An arginine on one of the target's strands anchored the site in this study, with loop residues and the end of a helix lying nearby. The target was a YCII-related domain-containing protein from Nitrososphaerota, possibly a single domain of it, and the binder was a nanobody. Nobody measured binding: every structure and outcome here came from computation.

The target sequence: MPYFVVLLETIAGVEPTQNQRRSHLDHLASLKARGILFASGRFKDGSGGLYILEAKNIEEARSLAESDPYVKFGLRRCTVKEWDRVY

The starting nanobody, numbered sequentially along its chain: QVQLVESGGGLVQAEGSLRLSCLVSGDISSFYLMGWYRQAPGKQREFVARIASAGITNYADSVRGRFTISKDNSKKTLYLQMGSLQPEDTAVYYCRLVSRGDYWGQGTQVTVSS

Modelled complex:
């Protein structure tokens, strides 16, 4: 299964509500339960975070990323890139 | 480059209505969010309304039910329909577009008389 990085970047003056944060965490938990979330984490500088998916192709990875409440609600900039894991 | 030009401001009587427009020089369909912000004299700029590219809207509590944000991609225009205007809505209203960049208009004055 190919790997894909989903990069989420903060937008100045745009903060998720508590419910929106919970919905995002539920999205990640669902991906983990399906066995397709390889890793997830926040950047320590507060600029955002990323998670890494296992998916069939870039189209599936983008669809999964776009279902993220943070992306649907326009709370983060989102970039999806295929990732060739070397180690 | 993206440029934003607001229009539609002016003087209006309390309980009146105005529609603000924001013309975008660029592709409106490739953004993450667009929004309206306002700044009253002596106050900090505050959020009014936003629309995500998927069409999901959010409003400040002070305007919910009175203001409506919308966009027209074919006209490259963001709108703010303002109803039931009150003197405390008096401010300069700014359009914002967030894509890879973060762009602001020059603002349009709205003055609500009692």
């Amino acid at each position: 299964m190919p790997y894909f990085v989903v990069l989420l970047e903060t937008i100045a003056g745009v903060e998720p509500t508590q419910n929106q944060r919970r919905s995002h965490l539920d999205h990640l938990a669902s991906l983990k339960a399906r066995g397709i979330l390889f890793a997830s984490g926040r950047f320590k500088d507060g600029s955002g975070g990323l998670y890494i998916l296992e998916a069939k192709n870039i189209e599936e990875a983008r669809s999964l990323a776009e279902s993220d409440p943070y992306v649907k609600f326009g709370l983060r900039r989102c970039t999806v890139k295929e990732w060739d894991r070397v180690y | 480059q993206v440029q934003l030009v607001e229009s539609g401001g002016g003087l209006v009587q309390a309980e009146g209505s105005l529609r603000l427009s924001c013309l975008v020089s660029g592709d409106i369909s490739s953004f993450y969010l667009m929004g309206w912000y306002r700044q009253a004299p002596g106050k900090q700029r505050e959020f009014v309304a936003r629309i995500a590219s998927a069409g999901i809207t959010n409003y400040a509590d002070s305007v919910r039910g009175r203001f409506t944000i919308s966009k027209d991609n074919s006209k490259k225009t963001l709108y703010l329909q303002m109803g039931s205007l009150q003197p405390e809505d008096t401010a300069v209203y700014y359009c914002r577009l967030v894509s890879r960049g973060d762009y602001w208009g020059q603002g349009t004055q709205v003055t609500v008389s009692s």

Each trial edited the incumbent, meaning the best design so far, and was judged against it.

Trial 1 changed the binder's CDR3, with R to K at position 96 and S to Y at position 99. R96 had hydrogen-bonded to the backbone of target A12, and S99's backbone to target R77. Our calculations indicated that the pair disfavored complex formation. No reliable pose emerged, and either edit could have been responsible.

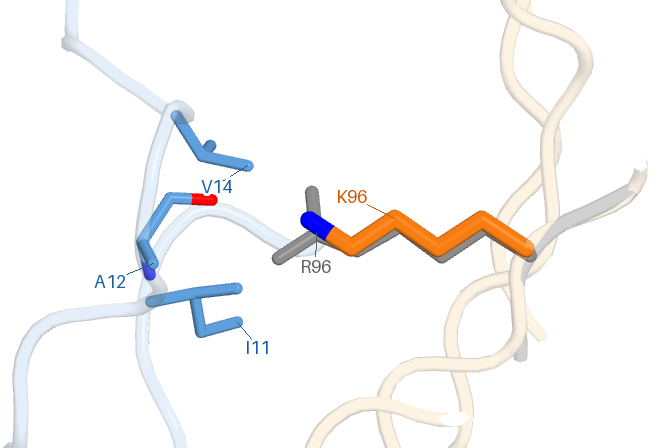
R to K at position 96, overlaid on the incumbent's pose, with the old side chain gray, the new one orange, and target I11, A12 and V14 blue. In every panel, a dashed line is a polar contact in that particular model; the text follows the consensus of the predictions, so the two can differ.

Trial 2 made Y to W at position 32, in CDR1, where tyrosine had packed against target R77 and hydrogen-bonded to the backbone of target C78. The thing to know is that this weakened the predicted interaction. The binder's placement became uncertain, perhaps because the larger ring did not fit.

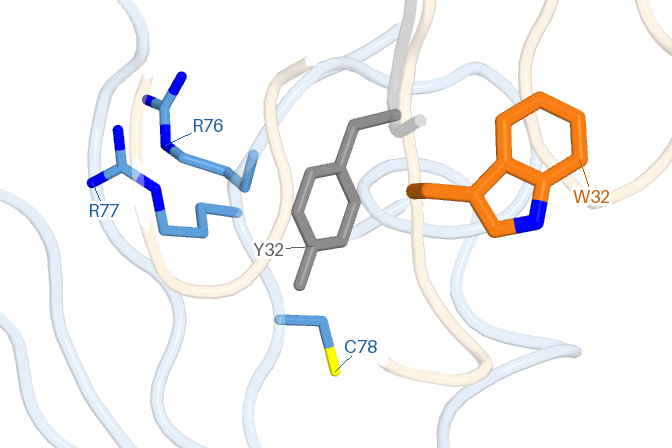
Y to W at position 32, with target R76, R77 and C78.

Trial 3 combined L to F at position 33 with G to R at position 101. L33, in CDR1, had rested on target I11, while G101, in CDR3, grazed target R77. The pair was predicted to render the binder less potent than the incumbent. It gave no trustworthy pose; one arginine beside another might have been repulsive.

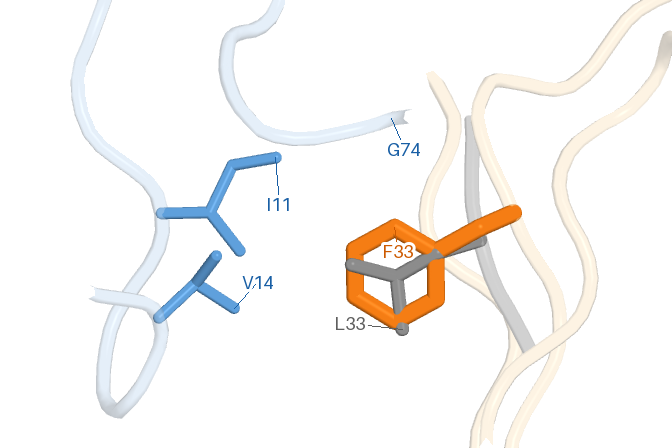
L to F at position 33, with target I11, V14 and G74.

Trial 4 made R to V at position 50, in CDR2, and G to T at position 101. The old residues had only brushed target V14 and R77, respectively. Predicted affinity was compromised. The pose was unresolved, and such faint contacts explained little.

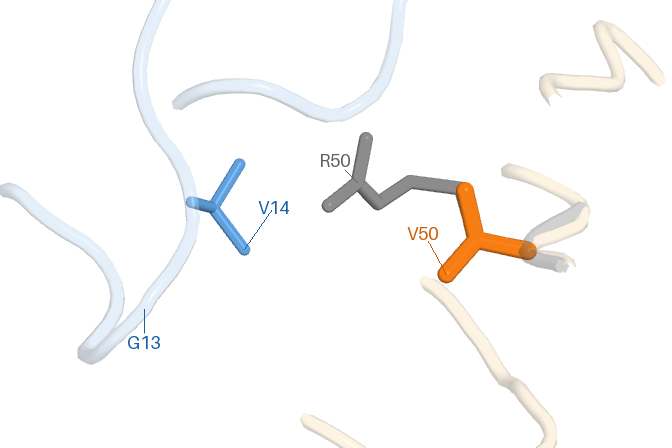
R to V at position 50, overlaid on the incumbent's pose, with target G13 and V14.

Trial 5 paired A to V at position 54 with R to G at position 100. A54, in CDR2, had skimmed target K72, and R100, in CDR3, had formed a salt bridge with target E9. Where these edits were made, modelled affinity slipped. No dependable pose remained, and the loss could not be assigned to either edit.

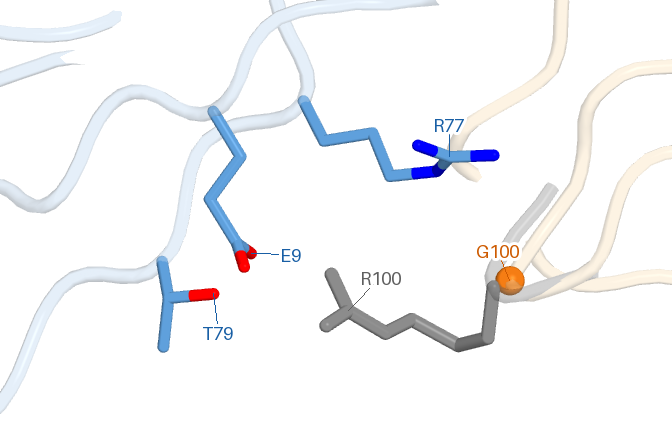
R to G at position 100, overlaid on the incumbent's pose, with target E9, R77 and T79.

Trial 6 made L to W at position 33 and R to Y at position 100, replacing the residues that met target I11 and E9. Our calculations indicated that this disfavored binding. The complex could not be placed reliably, and two bulky rings may have been too much to accommodate.

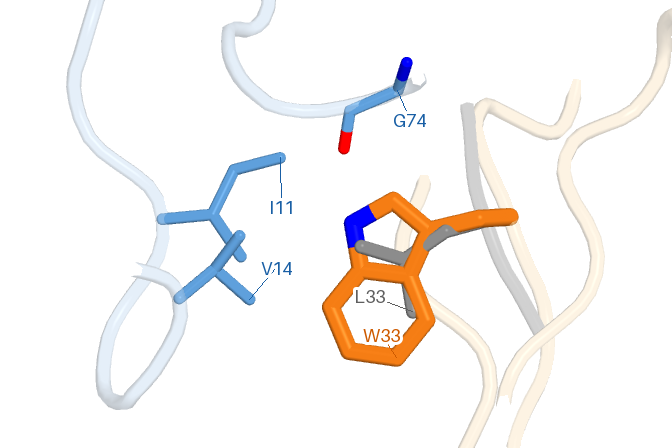
L to W at position 33, overlaid on the incumbent's pose, with target I11, V14 and G74.

Trial 7 made A to G at position 52 and G to A at position 101. A52, in CDR2, had packed against target F73, and G101 had grazed target R77. The upshot was a weaker predicted interaction. The pose was doubtful, possibly because a methyl group had left the aromatic ring, though the edits were not separated.

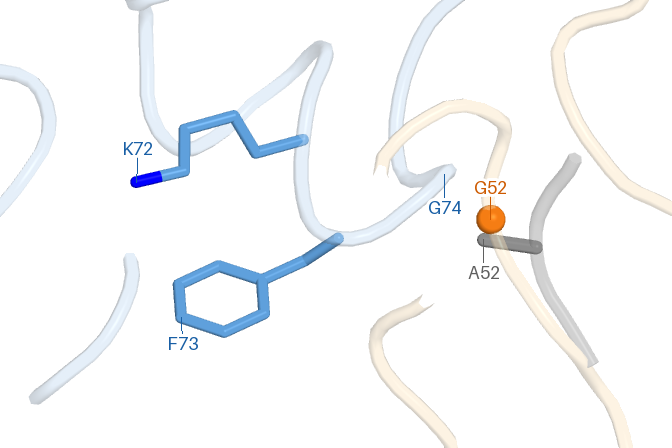
A to G at position 52, with target K72, F73 and G74.

Trial 8 made Y to V at position 32, replacing the ring that lay on target R77 and bonded to the backbone of target C78. This was predicted to render the binder more potent, and it became the incumbent. V32 packed against target G74 and R77, although the C78 bond and the binder's R100 salt bridge both disappeared. A compact side chain probably allowed closer seating, and the backbones of binder R100 and G101 now bonded to R77.

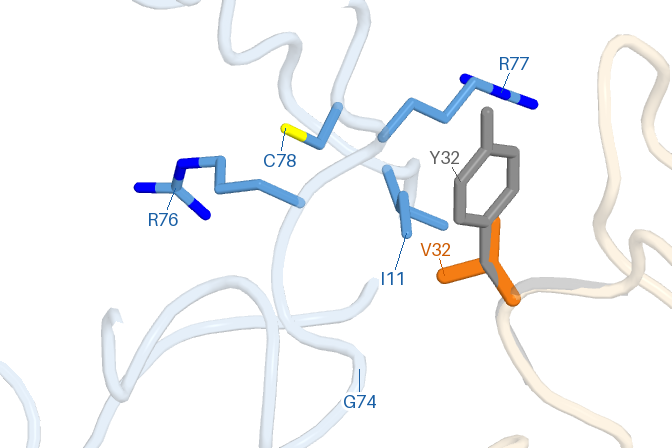
Y to V at position 32, with target I11, G74, R76, R77 and C78.

Trial 9 combined L to F at position 33 with G to S at position 101. L33 by now only skimmed target I11, V14 and G74, while G101 had its backbone bond to target R77. Predicted affinity improved, and both edits were carried forward. F33 packed against I11 and V14, whereas S101 lost the bond and binder A52 eased off target F73. The ring plausibly covered that hydrophobic patch better. Unlike in trial 3, it had V32 beside it and no arginine at 101.

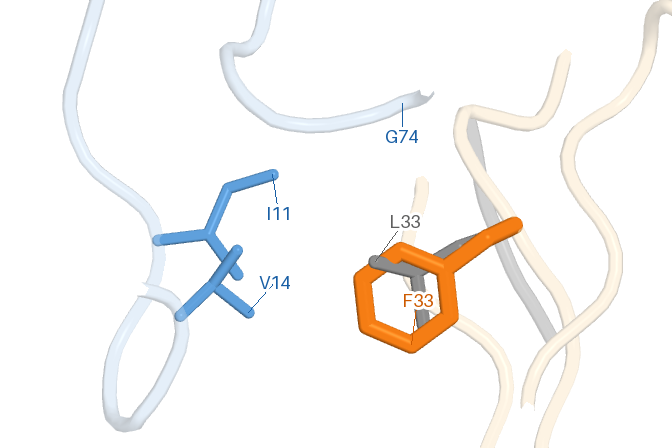
L to F at position 33, with target I11, V14 and G74.

Trial 10 made A to S at position 52 and I to V at position 56, both in CDR2. A52 had lightly touched target K72, F73 and G74, and I56 had packed against K72 and F73. With these edits, modelled affinity fell steeply. No credible pose survived; added polarity and a shorter side chain may both have suited the F73 ring poorly.

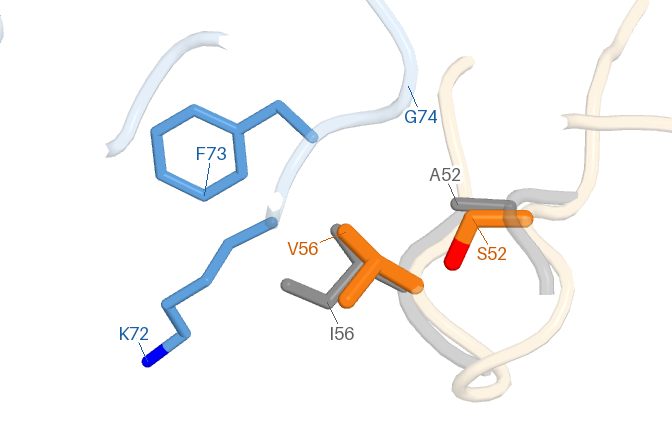
I to V at position 56 and A to S at position 52, overlaid on the incumbent's pose, with target K72, F73 and G74.

Trial 11 made R to W at position 100 and D to E at position 102. R100's backbone had bonded to target R77, and D102 had brushed target A12 and R77. Our calculations indicated that the pair strongly disfavored complex formation. The pose was unreliable, perhaps because larger side chains disturbed CDR3.

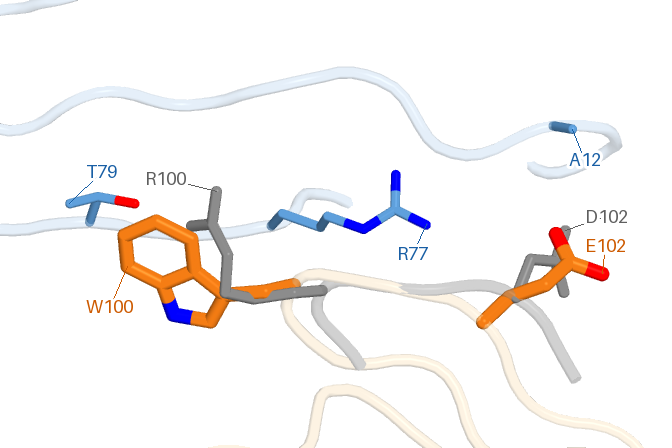
R to W at position 100 and D to E at position 102, with target A12, R77 and T79.

Trial 12 made F to L at position 33 alone, removing the ring from target I11 and V14. The thing to know is that this greatly weakened the predicted interaction. Leucine merely grazed I11, V14 and G74, and renewed packing of binder A52 on target F73 did not compensate. That pointed to phenylalanine as the source of trial 9's gain.

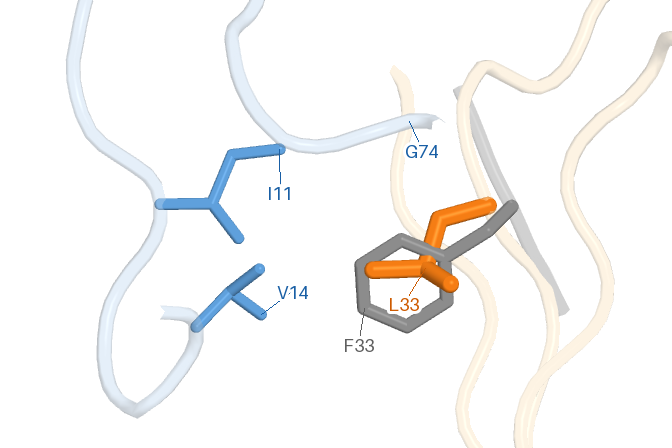
F to L at position 33, with target I11, V14 and G74.

Trial 13 made V to M at position 32, where valine had sat against target G74 and R77. This was expected to render the binder far less potent. No firm pose emerged. Since valine had also beaten tyrosine, which had beaten tryptophan, the spot seemed to prefer something short.

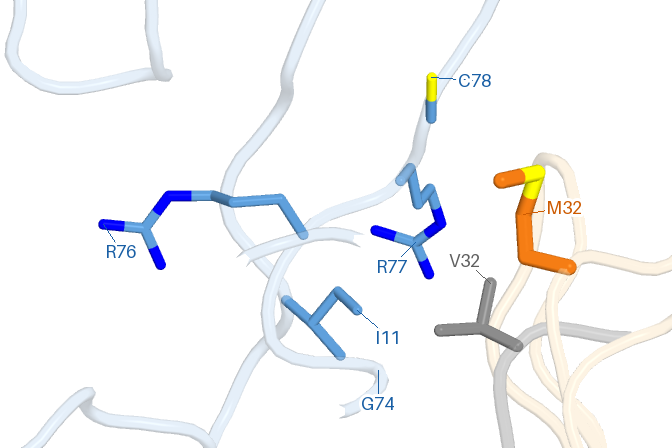
V to M at position 32, with target I11, G74, R76, R77 and C78.

Trial 14 made R to K at position 96 alone, at the hydrogen bond to target A12's backbone. Predicted affinity was severely compromised. The pose became uncertain even though the charge was kept, suggesting that arginine's reach and hydrogen-bond geometry mattered.

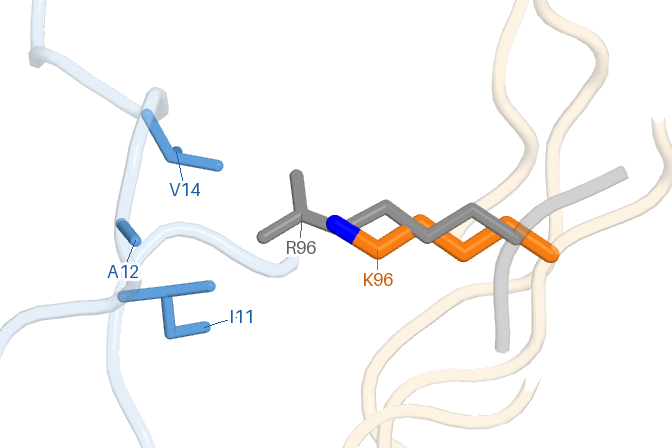
R to K at position 96, with target I11, A12 and V14.

Trial 15 paired F to L at position 33 with R to Y at position 100. F33 had covered target I11 and V14, and R100's backbone had bonded to target R77. Where both edits were made, modelled affinity dropped sharply. There was no convincing pose, and losing phenylalanine was already costly enough to obscure the tyrosine's role.

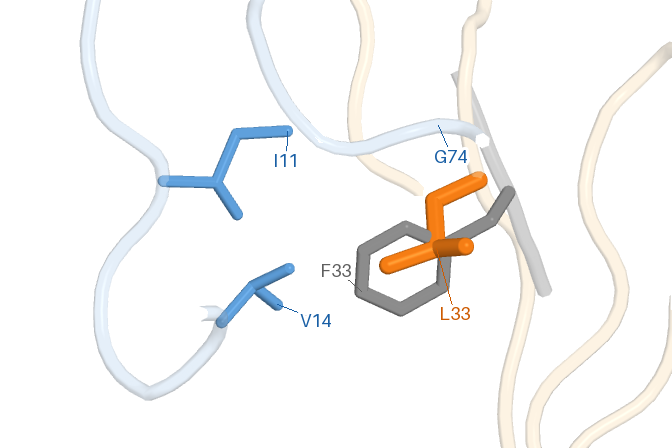
F to L at position 33, with target I11, V14 and G74.

Trial 16 made R to N at position 100 and S to G at position 101. R100 had held target R77 through its backbone, while S101 only grazed it. Our calculations indicated that the pair favored complex formation, and it became the incumbent. N100 touched R77 lightly, G101 regained its backbone bond, and binder A52 packed on target F73 again. Glycine's flexibility or less positive charge near R77 might have helped, but neither was tested alone.

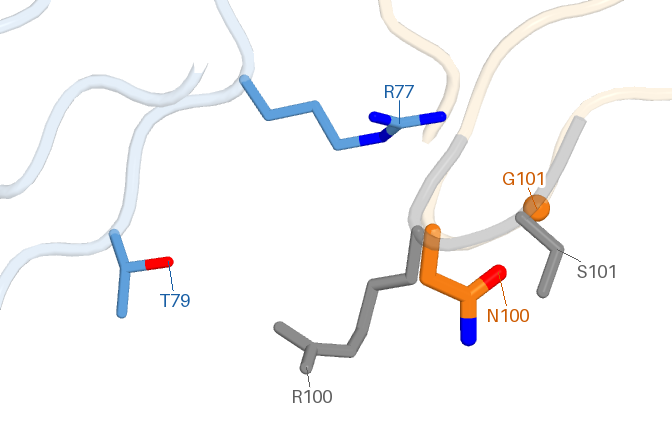
R to N at position 100 and S to G at position 101, with target R77 and T79.

Trial 17 made N to W at position 100, where asparagine had just brushed target R77. The point to take away is that the predicted interaction weakened. Tryptophan only skimmed target R77 and T79, apparently adding bulk without useful packing.

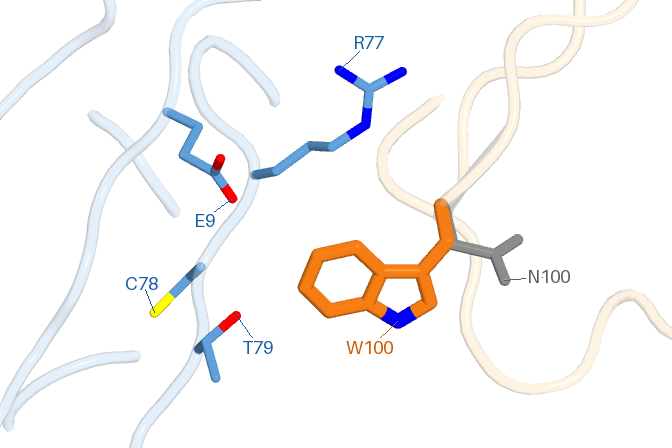
N to W at position 100, with target E9, R77, C78 and T79.

Trial 18 made G to W at position 101 and D to A at position 102. G101 had bonded to target R77, and D102 had grazed target A12 and R77. The pair was predicted to leave the binder far less potent. The pose was unresolved, possibly from crowding or from losing a negative charge near R77.

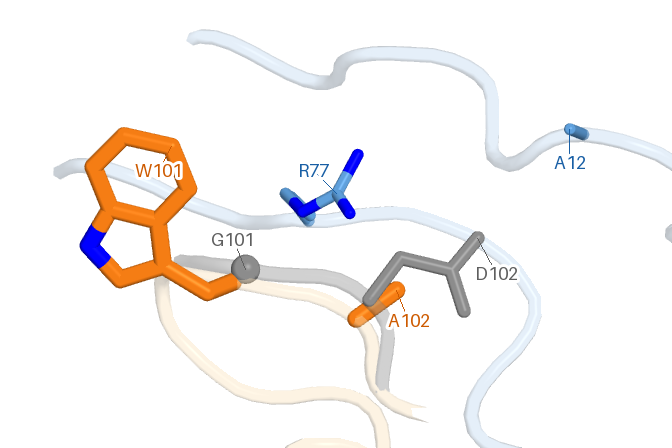
G to W at position 101 and D to A at position 102, overlaid on the incumbent's pose, with target A12 and R77.

Trial 19 made N to S at position 58, in CDR2, where asparagine had lightly touched target Q20 and F73. Predicted affinity improved, and the edit was kept. Serine retained only the faint F73 contact, so the contacts did not explain the gain.

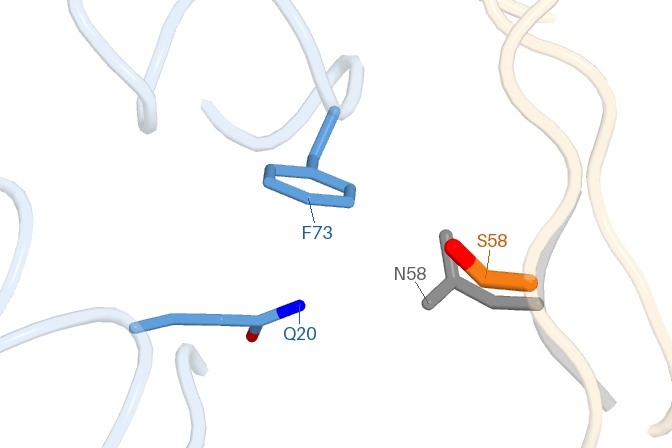
N to S at position 58, with target Q20 and F73.

That design was the best overall, with a confidently modelled interface and far better predicted binding than the start. It differed by V32, F33, S58 and N100.

Its sequence: QVQLVESGGGLVQAEGSLRLSCLVSGDISSFVFMGWYRQAPGKQREFVARIASAGITSYADSVRGRFTISKDNSKKTLYLQMGSLQPEDTAVYYCRLVSNGDYWGQGTQVTVSS

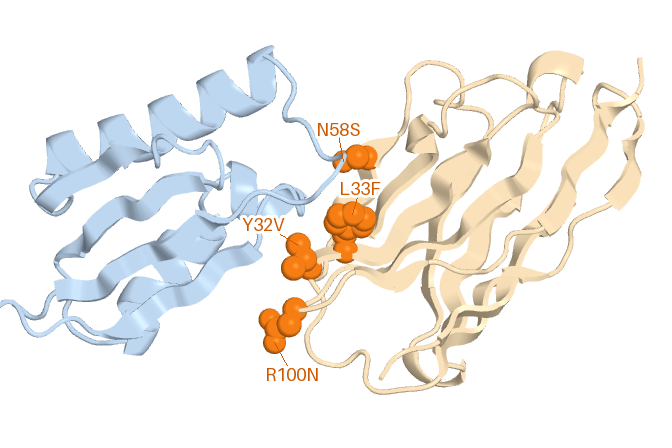
The final complex, with the target pale blue, the binder pale orange, and side chains that differ from the start as orange spheres.

So what did this target want from a binder? The predictions favored a short hydrophobic side chain at binder position 32, against target G74 and R77, and phenylalanine at 33, over target I11 and V14, with binder V98 also on I11. They favored arginine at 96 for the backbone of target A12. The best design kept nonpolar A52 and I56 against target F73, had a small serine at 58, and held target R77 through the backbones of S99 and G101. The predictions argued against long or bulky residues at 32, leucine at 33, lysine at 96 and large rings at 100. The starting salt bridge to target E9 appeared dispensable.